The target was a chemotaxis protein from Sphingomonadaceae.

Target sequence: MSELDPLAAPLQAALAAELRDIRGLLERLELVLVGDAHFAANYLHELQAFDLVAQHVDEIARVLDRLSSRMTAHAAIEPVRLGAVQDGLRRALAQAG

Starting nanobody, numbered sequentially along the chain: EVQLVESGGGVVQPGGSLRLSCAASGSISTYSVVAWYRQAPGKQRELVALIFRGGAHNSADSVKGRFTISRVNAKDTVYLQMNSLRPEDTALYYCYMSRYLDPPGEEYWGQGTLVTVSS

Predicted complex (target, then binder):
Amino acid sequence: MSELDPLAAPLQAALAAELRDIRGLLERLELVLVGDAHFAANYLHELQAFDLVAQHVDEIARVLDRLSSRMTAHAAIEPVRLGAVQDGLRRALAQAG
Amino acid sequence: EVQLVESGGGVVQPGGSLRLSCAASGSISTYSVVAWYRQAPGKQRELVALIFRGGAHNSADSVKGRFTISRVNAKDTVYLQMNSLRPEDTALYYCYMSRYLDPPGEEYWGQGTLVTVSS
Repeated sequence: MSELDPLAAPLQAALAAELRDIRGLLERLELVLVGDAHFAANYLHELQAFDLVAQHVDEIARVLDRLSSRMTAHAAIEPVRLGAVQDGLRRALAQAG
Repeated sequence: EVQLVESGGGVVQPGGSLRLSCAASGSISTYSVVAWYRQAPGKQRELVALIFRGGAHNSADSVKGRFTISRVNAKDTVYLQMNSLRPEDTALYYCYMSRYLDPPGEEYWGQGTLVTVSS
């Protein structure tokens, strides 16, 4: 009876899709700012923050995709490459267990 | 430690083209920004072109429409396509990569490749 809520997988896939929409908005904002030559030349390091946020969003969306494909929670977070994100997720799983 | 090695510099006539390459000793897919800078004799180093991991890119006004930056993560290589070259493009060209990850502030520079535009 470990069969889960039959709506969990479609919900997880839908949440991943919403996150990718958010990623798309961030990409459009980054494109506008990079297209401003003054801003790009003077705020290079600040523009890197968009990439960091996009990486967080992508990592979470990929975890949701793995879960929606019926991976276990521990297996779904194993490929996460951002250490701070992976550590936080591992802590959440440990607390639930 | 990532090392960057530029190549493709040389002597070319005005109006000519060159393609600079920057080969990285490690994976470039984790770098937030990749760029080319140049330094002409007696001048300060200046940004020529940049490209972010997500594909957003730009170039300096002096080279806009003539130079195109690209990155090919599968080859761990960055390119600068230089068309319609002018004598004022003569400079030492440097590859640059940085990321805002842990540890923060990692940036790497190549040794430079010389481009000379003269008749």

All structures and binding effects described here were inferred by computation, and none was measured.

## Candidate 1: S32Y+R53Y+H57L

Tyrosines replaced the binder's Ser32 in CDR1 and Arg53 in CDR2, and leucine replaced His57, also in CDR2. The starting design had no reliable pose, so what the old residues touched was unknown. The variant showed poorer predicted binding. It could not be placed reliably either, leaving no contacts to explain the loss, and the starting design remained the incumbent.

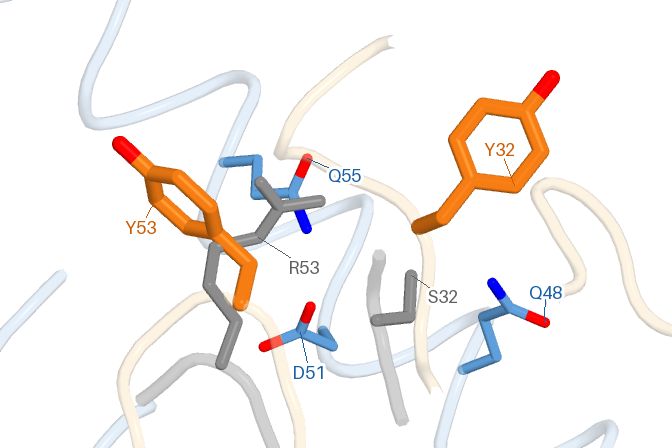
R53Y and S32Y near target Gln48, Asp51 and Gln55, with old side chains in gray, new ones in orange and target residues in blue. Dashes in these pictures mark polar contacts in a single prediction; the text counts only contacts that most of the models share.

## Candidate 2: S32T+S98N+R99K

These conservative swaps slightly enlarged the binder's Ser32 and, in CDR3, Ser98, while keeping a positive charge at position 99. None of the old residues had assignable contacts. When introduced together, the swaps were predicted to impair binding. The pose remained unresolved, as did the cause, and the incumbent stayed.

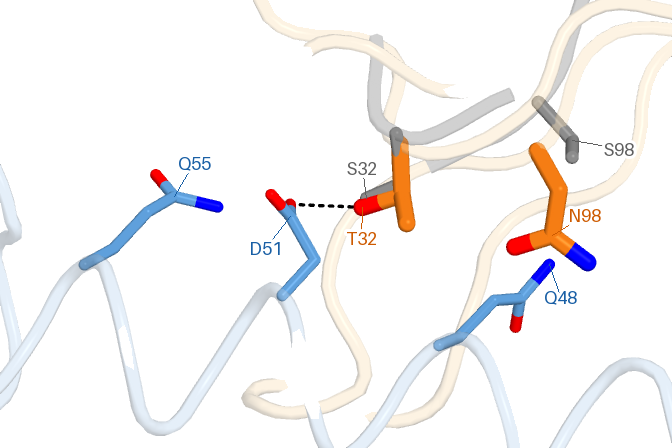
S32T and S98N with target Gln48, Asp51 and Gln55.

## Candidate 3: F52M

Methionine replaced the binder's Phe52, a CDR2 residue whose contacts were likewise unknown. Under F52M, the modelled interface became stronger, and the candidate became the incumbent.

A defined pose now emerged, with Met52 resting against target Glu30, Val34 and Leu47. Methionine is hydrophobic like phenylalanine, but slender and flexible. It probably adapted to this largely nonpolar patch more easily than a rigid ring could.

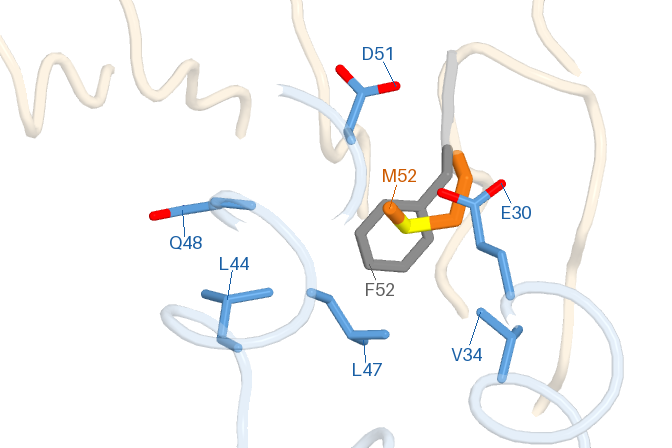
F52M among target Glu30, Val34, Leu44, Leu47, Gln48 and Asp51.

## Candidate 4: M52R+A56Y+Y96I

Three nonpolar contacts were altered at once. Binder Met52 had touched target Glu30, Val34 and Leu47, Ala56 in CDR2 had lain against target Leu31 and Val34, and Tyr96 in CDR3 had met target Leu44. The variant showed far poorer predicted binding and was discarded.

No dependable pose survived. A charge beside hydrophobic residues, a large ring in place of a methyl group or a shorter side chain at position 96 could each have disrupted packing, but their effects could not be separated.

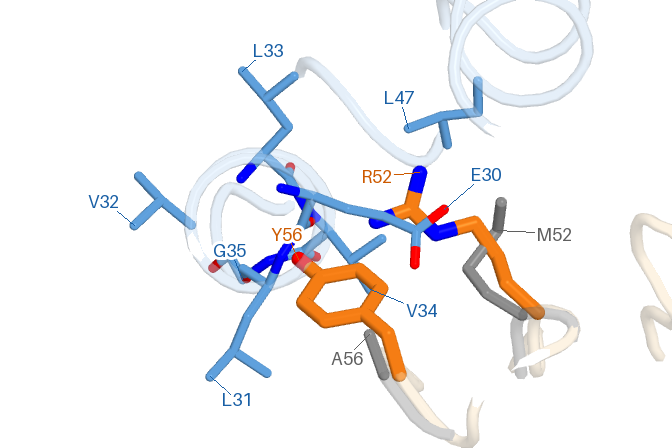
M52R and A56Y laid onto the incumbent's pose, beside target Glu30 through Gly35 and Leu47.

## Candidate 5: S32F+A56V

Two small binder residues were enlarged. Ser32 had sat against target Gln48 and Asp51, hydrogen bonding to the latter, and Ala56 had touched target Leu31 and Val34. In this binder, the pair was predicted to impair binding severely, so the incumbent was kept.

The variant had no settled position on the target. Phenylalanine could not supply serine's hydrogen bond, and either larger side chain may have crowded the target surface.

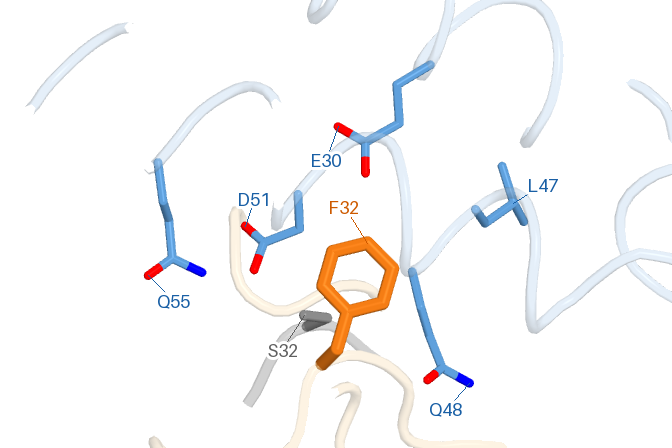
S32F with target Glu30, Leu47, Gln48, Asp51 and Gln55.

## Candidate 6: L50K+S98Y

Lysine replaced binder Leu50, a CDR2 residue in contact with target Ala40, and tyrosine replaced Ser98, which had hydrogen bonded to target Gln48. Under these swaps, the computed interface became much weaker, and neither was retained.

The pose was again lost. Lysine may have been costly to bury against an alanine, which offers no opposing charge, or tyrosine may have lacked room beside target Gln48.

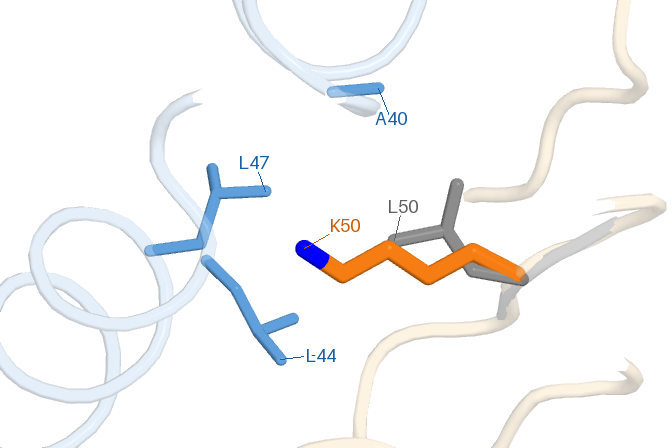
L50K laid onto the incumbent's pose, near target Ala40, Leu44 and Leu47.

## Candidate 7: Y100V

Valine replaced Tyr100 in the binder's CDR3, which had leaned on target Gln48 and Leu52. The Y100V variant showed essentially unchanged predicted binding, and the incumbent kept its tyrosine. Valine reached the same two target residues, suggesting that a modest hydrophobic side chain was enough for this packing.

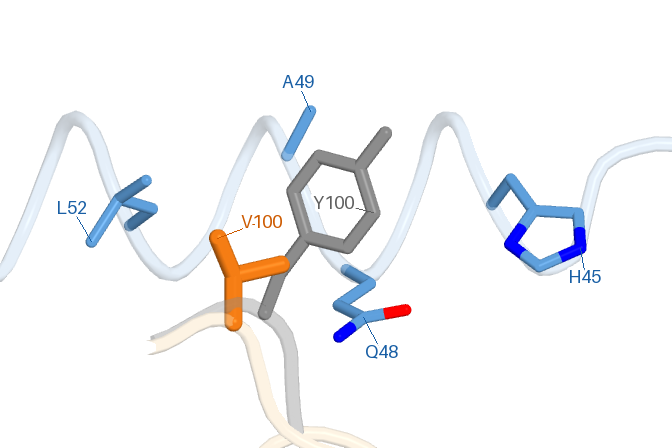
Y100V beside target His45, Gln48, Ala49 and Leu52.

## Candidate 8: S32L+L50P

Leucine replaced binder Ser32, the neighbor of target Gln48 and Asp51, while proline replaced binder Leu50, opposite target Ala40. When introduced, the swaps greatly impaired modelled binding and were dropped.

No trustworthy arrangement of the complex remained. Leucine added bulk and removed the hydroxyl at position 32, while proline, which lacks a backbone amide hydrogen, may have distorted the strand at the start of CDR2. Either might have accounted for the loss.

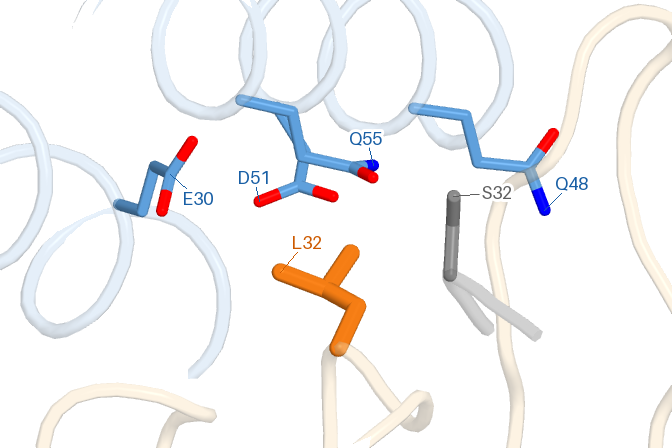
S32L with target Glu30, Gln48, Asp51 and Gln55.

## Candidate 9: M52Y+Y96W+Y100R

Bulkier aromatics replaced binder Met52, at target Glu30, Val34 and Leu47, and binder Tyr96, at target Leu44. Arginine replaced binder Tyr100, at target Gln48 and Leu52. Under this combination, the predicted interface became far weaker, and the incumbent stood.

The new contacts could not be determined. Tyrosine at position 52 was a plausible cause, since it restored a ring where methionine had outperformed phenylalanine, but the other swaps could also have contributed.

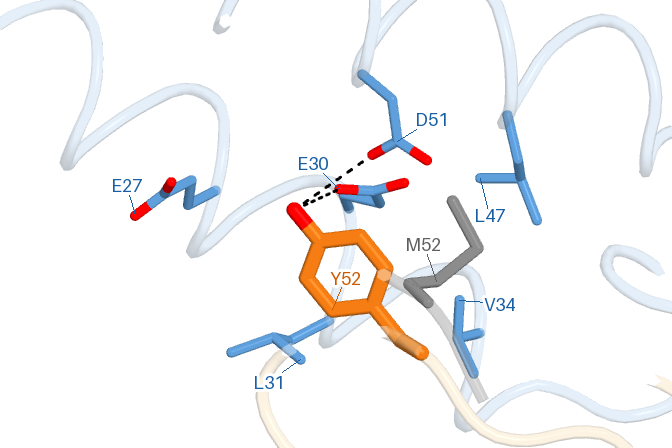
M52Y among target Glu27, Glu30, Leu31, Val34, Leu47 and Asp51.

## Candidate 10: G54S+S98G

The binder gained a serine in CDR2 and lost one in CDR3. Gly54 had made no consistent contact, whereas Ser98 had hydrogen bonded to target Gln48. The variant showed far better predicted binding, and both swaps joined F52M in the incumbent.

Ser54 lay against target Glu27 and hydrogen bonded to target Glu30, whose carboxylate is a natural partner for a hydroxyl. Gly98 only grazed target Gln48, but that glutamine now touched binder Val33 and formed a hydrogen bond with binder Tyr96. Removing a side chain may thus have let it settle among other partners. Neither swap was tested alone, so the gain belonged to the pair.

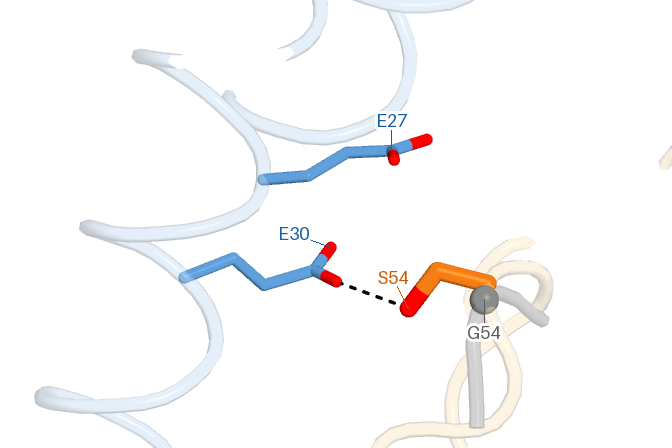
G54S beside target Glu27 and Glu30.

## Candidate 11: V33A+R53K+G105Y

One swap fell in each binder CDR. Val33 had touched target Leu44 and Gln48, Arg53 had formed a salt bridge with target Asp51 and also touched Gln55, and Gly105 had lacked a regular partner. Together, the three swaps were predicted to improve binding, and all entered the incumbent.

Ala33 preserved both of valine's contacts, and Lys53 kept the salt bridge while giving up target Gln55. Tyr105 settled against target His45 and Gln48, hydrogen bonding to the latter, and binder Met52 now reached that glutamine too. The tyrosine's added surface and polar contact offered a likely explanation, although no candidate isolated its contribution.

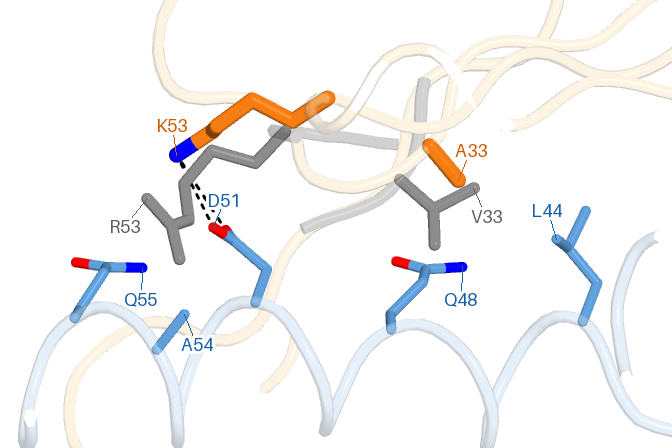
R53K and V33A with target Leu44, Gln48, Asp51, Ala54 and Gln55.

## Candidate 12: L101F+P103Y

Aromatic residues replaced Leu101 and Pro103 in the binder's CDR3, neither of which had consistently touched the target. Under these swaps, the modelled interface became neither clearly stronger nor weaker, and the incumbent stayed.

Phe101 reached Leu82 in a target loop, while Tyr103 found no lasting partner. The added hydrophobic contact was perhaps too peripheral to matter.

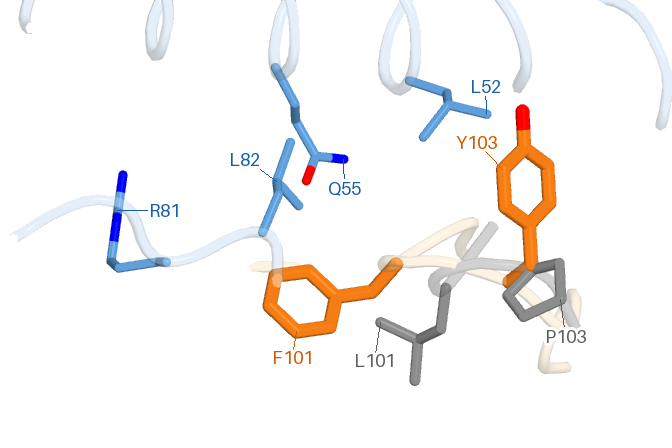
L101F and P103Y with target Leu52, Gln55, Arg81 and Leu82.

## Candidate 13: H57A

Alanine replaced binder His57, which had only brushed target Val34. The H57A variant showed about the same predicted binding and was not adopted. Alanine made the same marginal contact, so the imidazole ring had apparently contributed little.

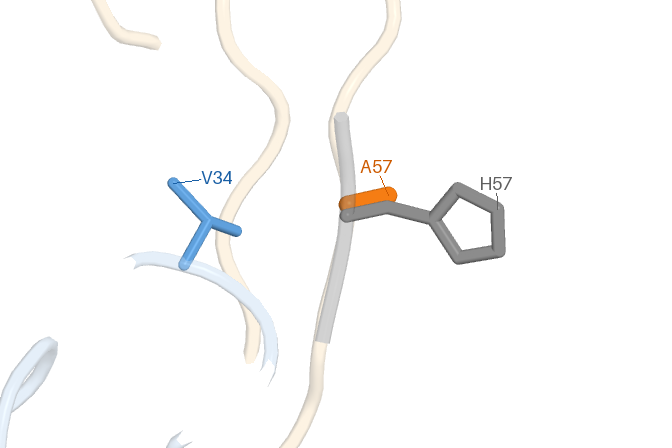
H57A near target Val34.

## Candidate 14: T30S+L101F+P103Y

The swaps at the binder's unengaged Leu101 and Pro103 returned, joined by serine in place of Thr30, a CDR1 residue in faint contact with target Asp51. When introduced, the three had no appreciable effect on computed binding, and none was kept.

Ser30 was as marginal as threonine, Phe101 again met target Leu82, and Tyr103 remained unengaged. Comparison with candidate 12 suggested that threonine's methyl group was dispensable.

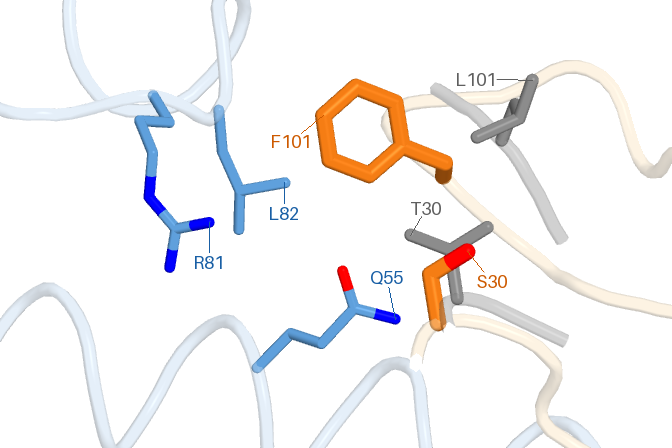
L101F and T30S with target Gln55, Arg81 and Leu82.

## Candidate 15: S32R

Arginine replaced binder Ser32, which had nestled against target Gln48 and hydrogen bonded to target Asp51. Under S32R, the predicted interface became far weaker, and serine was retained.

Arg32 formed salt bridges with target Glu30 and Asp51 and packed against target Gln48, Phe50 and Asp51. Binder Leu50 also gained contact with target Val34. However, binder Met52 lost target Leu47 and Gln48, and binder Lys53 lost its packing against target Asp51. The long side chain probably displaced its neighbors at a cost that the salt bridges could not repay. A need for small size also fitted the losses with tyrosine, threonine, phenylalanine and leucine here, although each of those had come with other swaps.

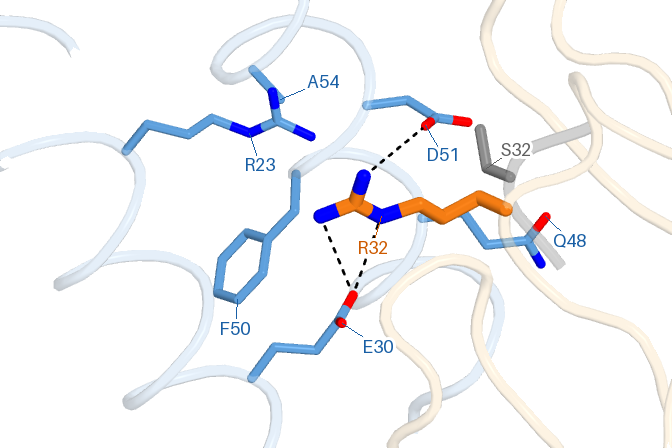
S32R among target Arg23, Glu30, Gln48, Phe50, Asp51 and Ala54.

## Candidate 16: Y100V+P103Y

Valine again replaced binder Tyr100, which by now hydrogen bonded to target His45 and touched target Gln48, Ala49 and Leu52. Tyrosine replaced the uninvolved Pro103. The variant showed nearly unchanged predicted binding, leaving the incumbent in place.

Val100 still met target Gln48 and Leu52, and its backbone hydrogen bonded to target Gln55, while Tyr103 made no stable contact. Elsewhere, binder Met52 lost target Val34, and binder Tyr105 lost its hydrogen bond to target Gln48. These changes were presumably minor or offset one another.

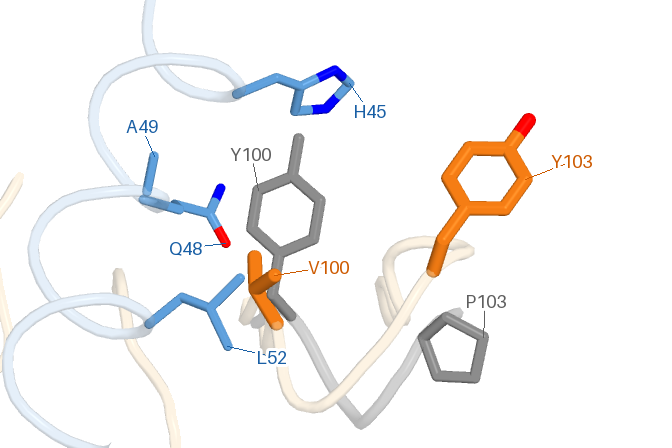
Y100V and P103Y with target His45, Gln48, Ala49 and Leu52.

## Candidate 17: H57Y

Tyrosine replaced binder His57 at its glancing contact with target Val34. In this binder, H57Y was predicted to have little effect on binding, and it was not carried forward. The larger ring engaged the valine no more than histidine or alanine had, consistent with a tolerant position at the rim of the interface.

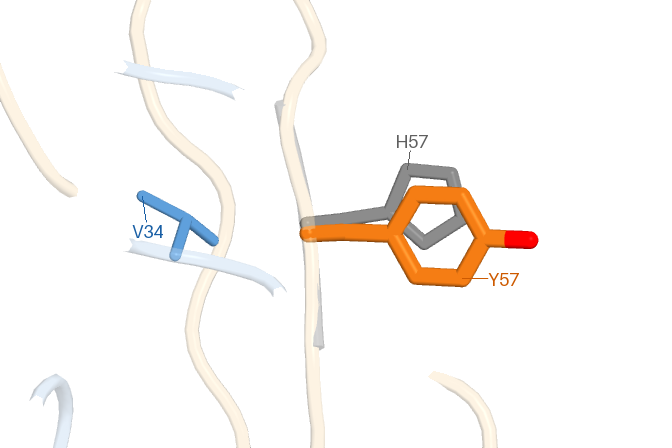
H57Y near target Val34.

## What the predictions favored

The best design was candidate 11, which carried V33A+F52M+R53K+G54S+S98G+G105Y. Its predicted binding was far better than that of the starting nanobody, although confidence in its interface was only moderate.

Final sequence: EVQLVESGGGVVQPGGSLRLSCAASGSISTYSAVAWYRQAPGKQRELVALIMKSGAHNSADSVKGRFTISRVNAKDTVYLQMNSLRPEDTALYYCYMGRYLDPPYEEYWGQGTLVTVSS

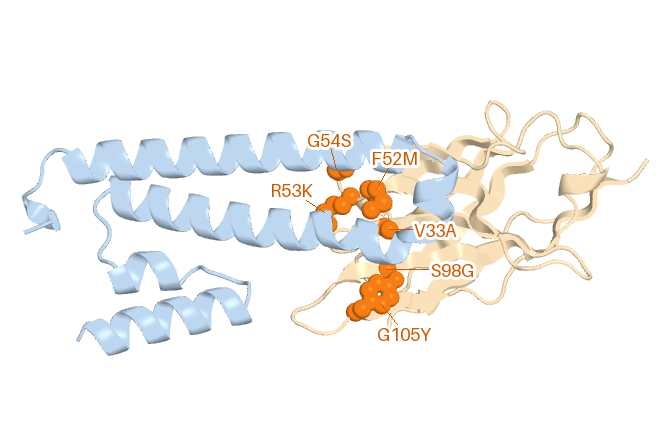
The final complex, with the target in pale blue, the binder in pale orange and side chains that differ from the start as orange spheres.

The predictions favored a binder that surrounded target Gln48. Binder Tyr96, Tyr105 and the backbone of Arg99 hydrogen bonded to it, Ala33 and Tyr100 packed beside it, and Gly98 probably left it room. The target's nonpolar surface was best matched by a flexible methionine at binder position 52, supported by Ala56 against target Leu31 and Val34, Leu50 against target Ala40, and framework Tyr37 and Leu47 against target Leu44 and Ala41, respectively. For the target's acidic residues, the favored partners were a serine at binder position 32 and a positive charge at 53 for Asp51, and a serine at 54 for Glu30.

The swaps at binder positions 30, 101 and 103, alanine or tyrosine at 57, and valine at 100 made little predicted difference. The clearest things to avoid were a large side chain at 32, even one of complementary charge, and a rigid ring at 52. On weaker evidence from combined swaps, the predictions also disfavored lysine or proline at 50, arginine at 52, added bulk at 56 or 98, and replacement of Tyr96.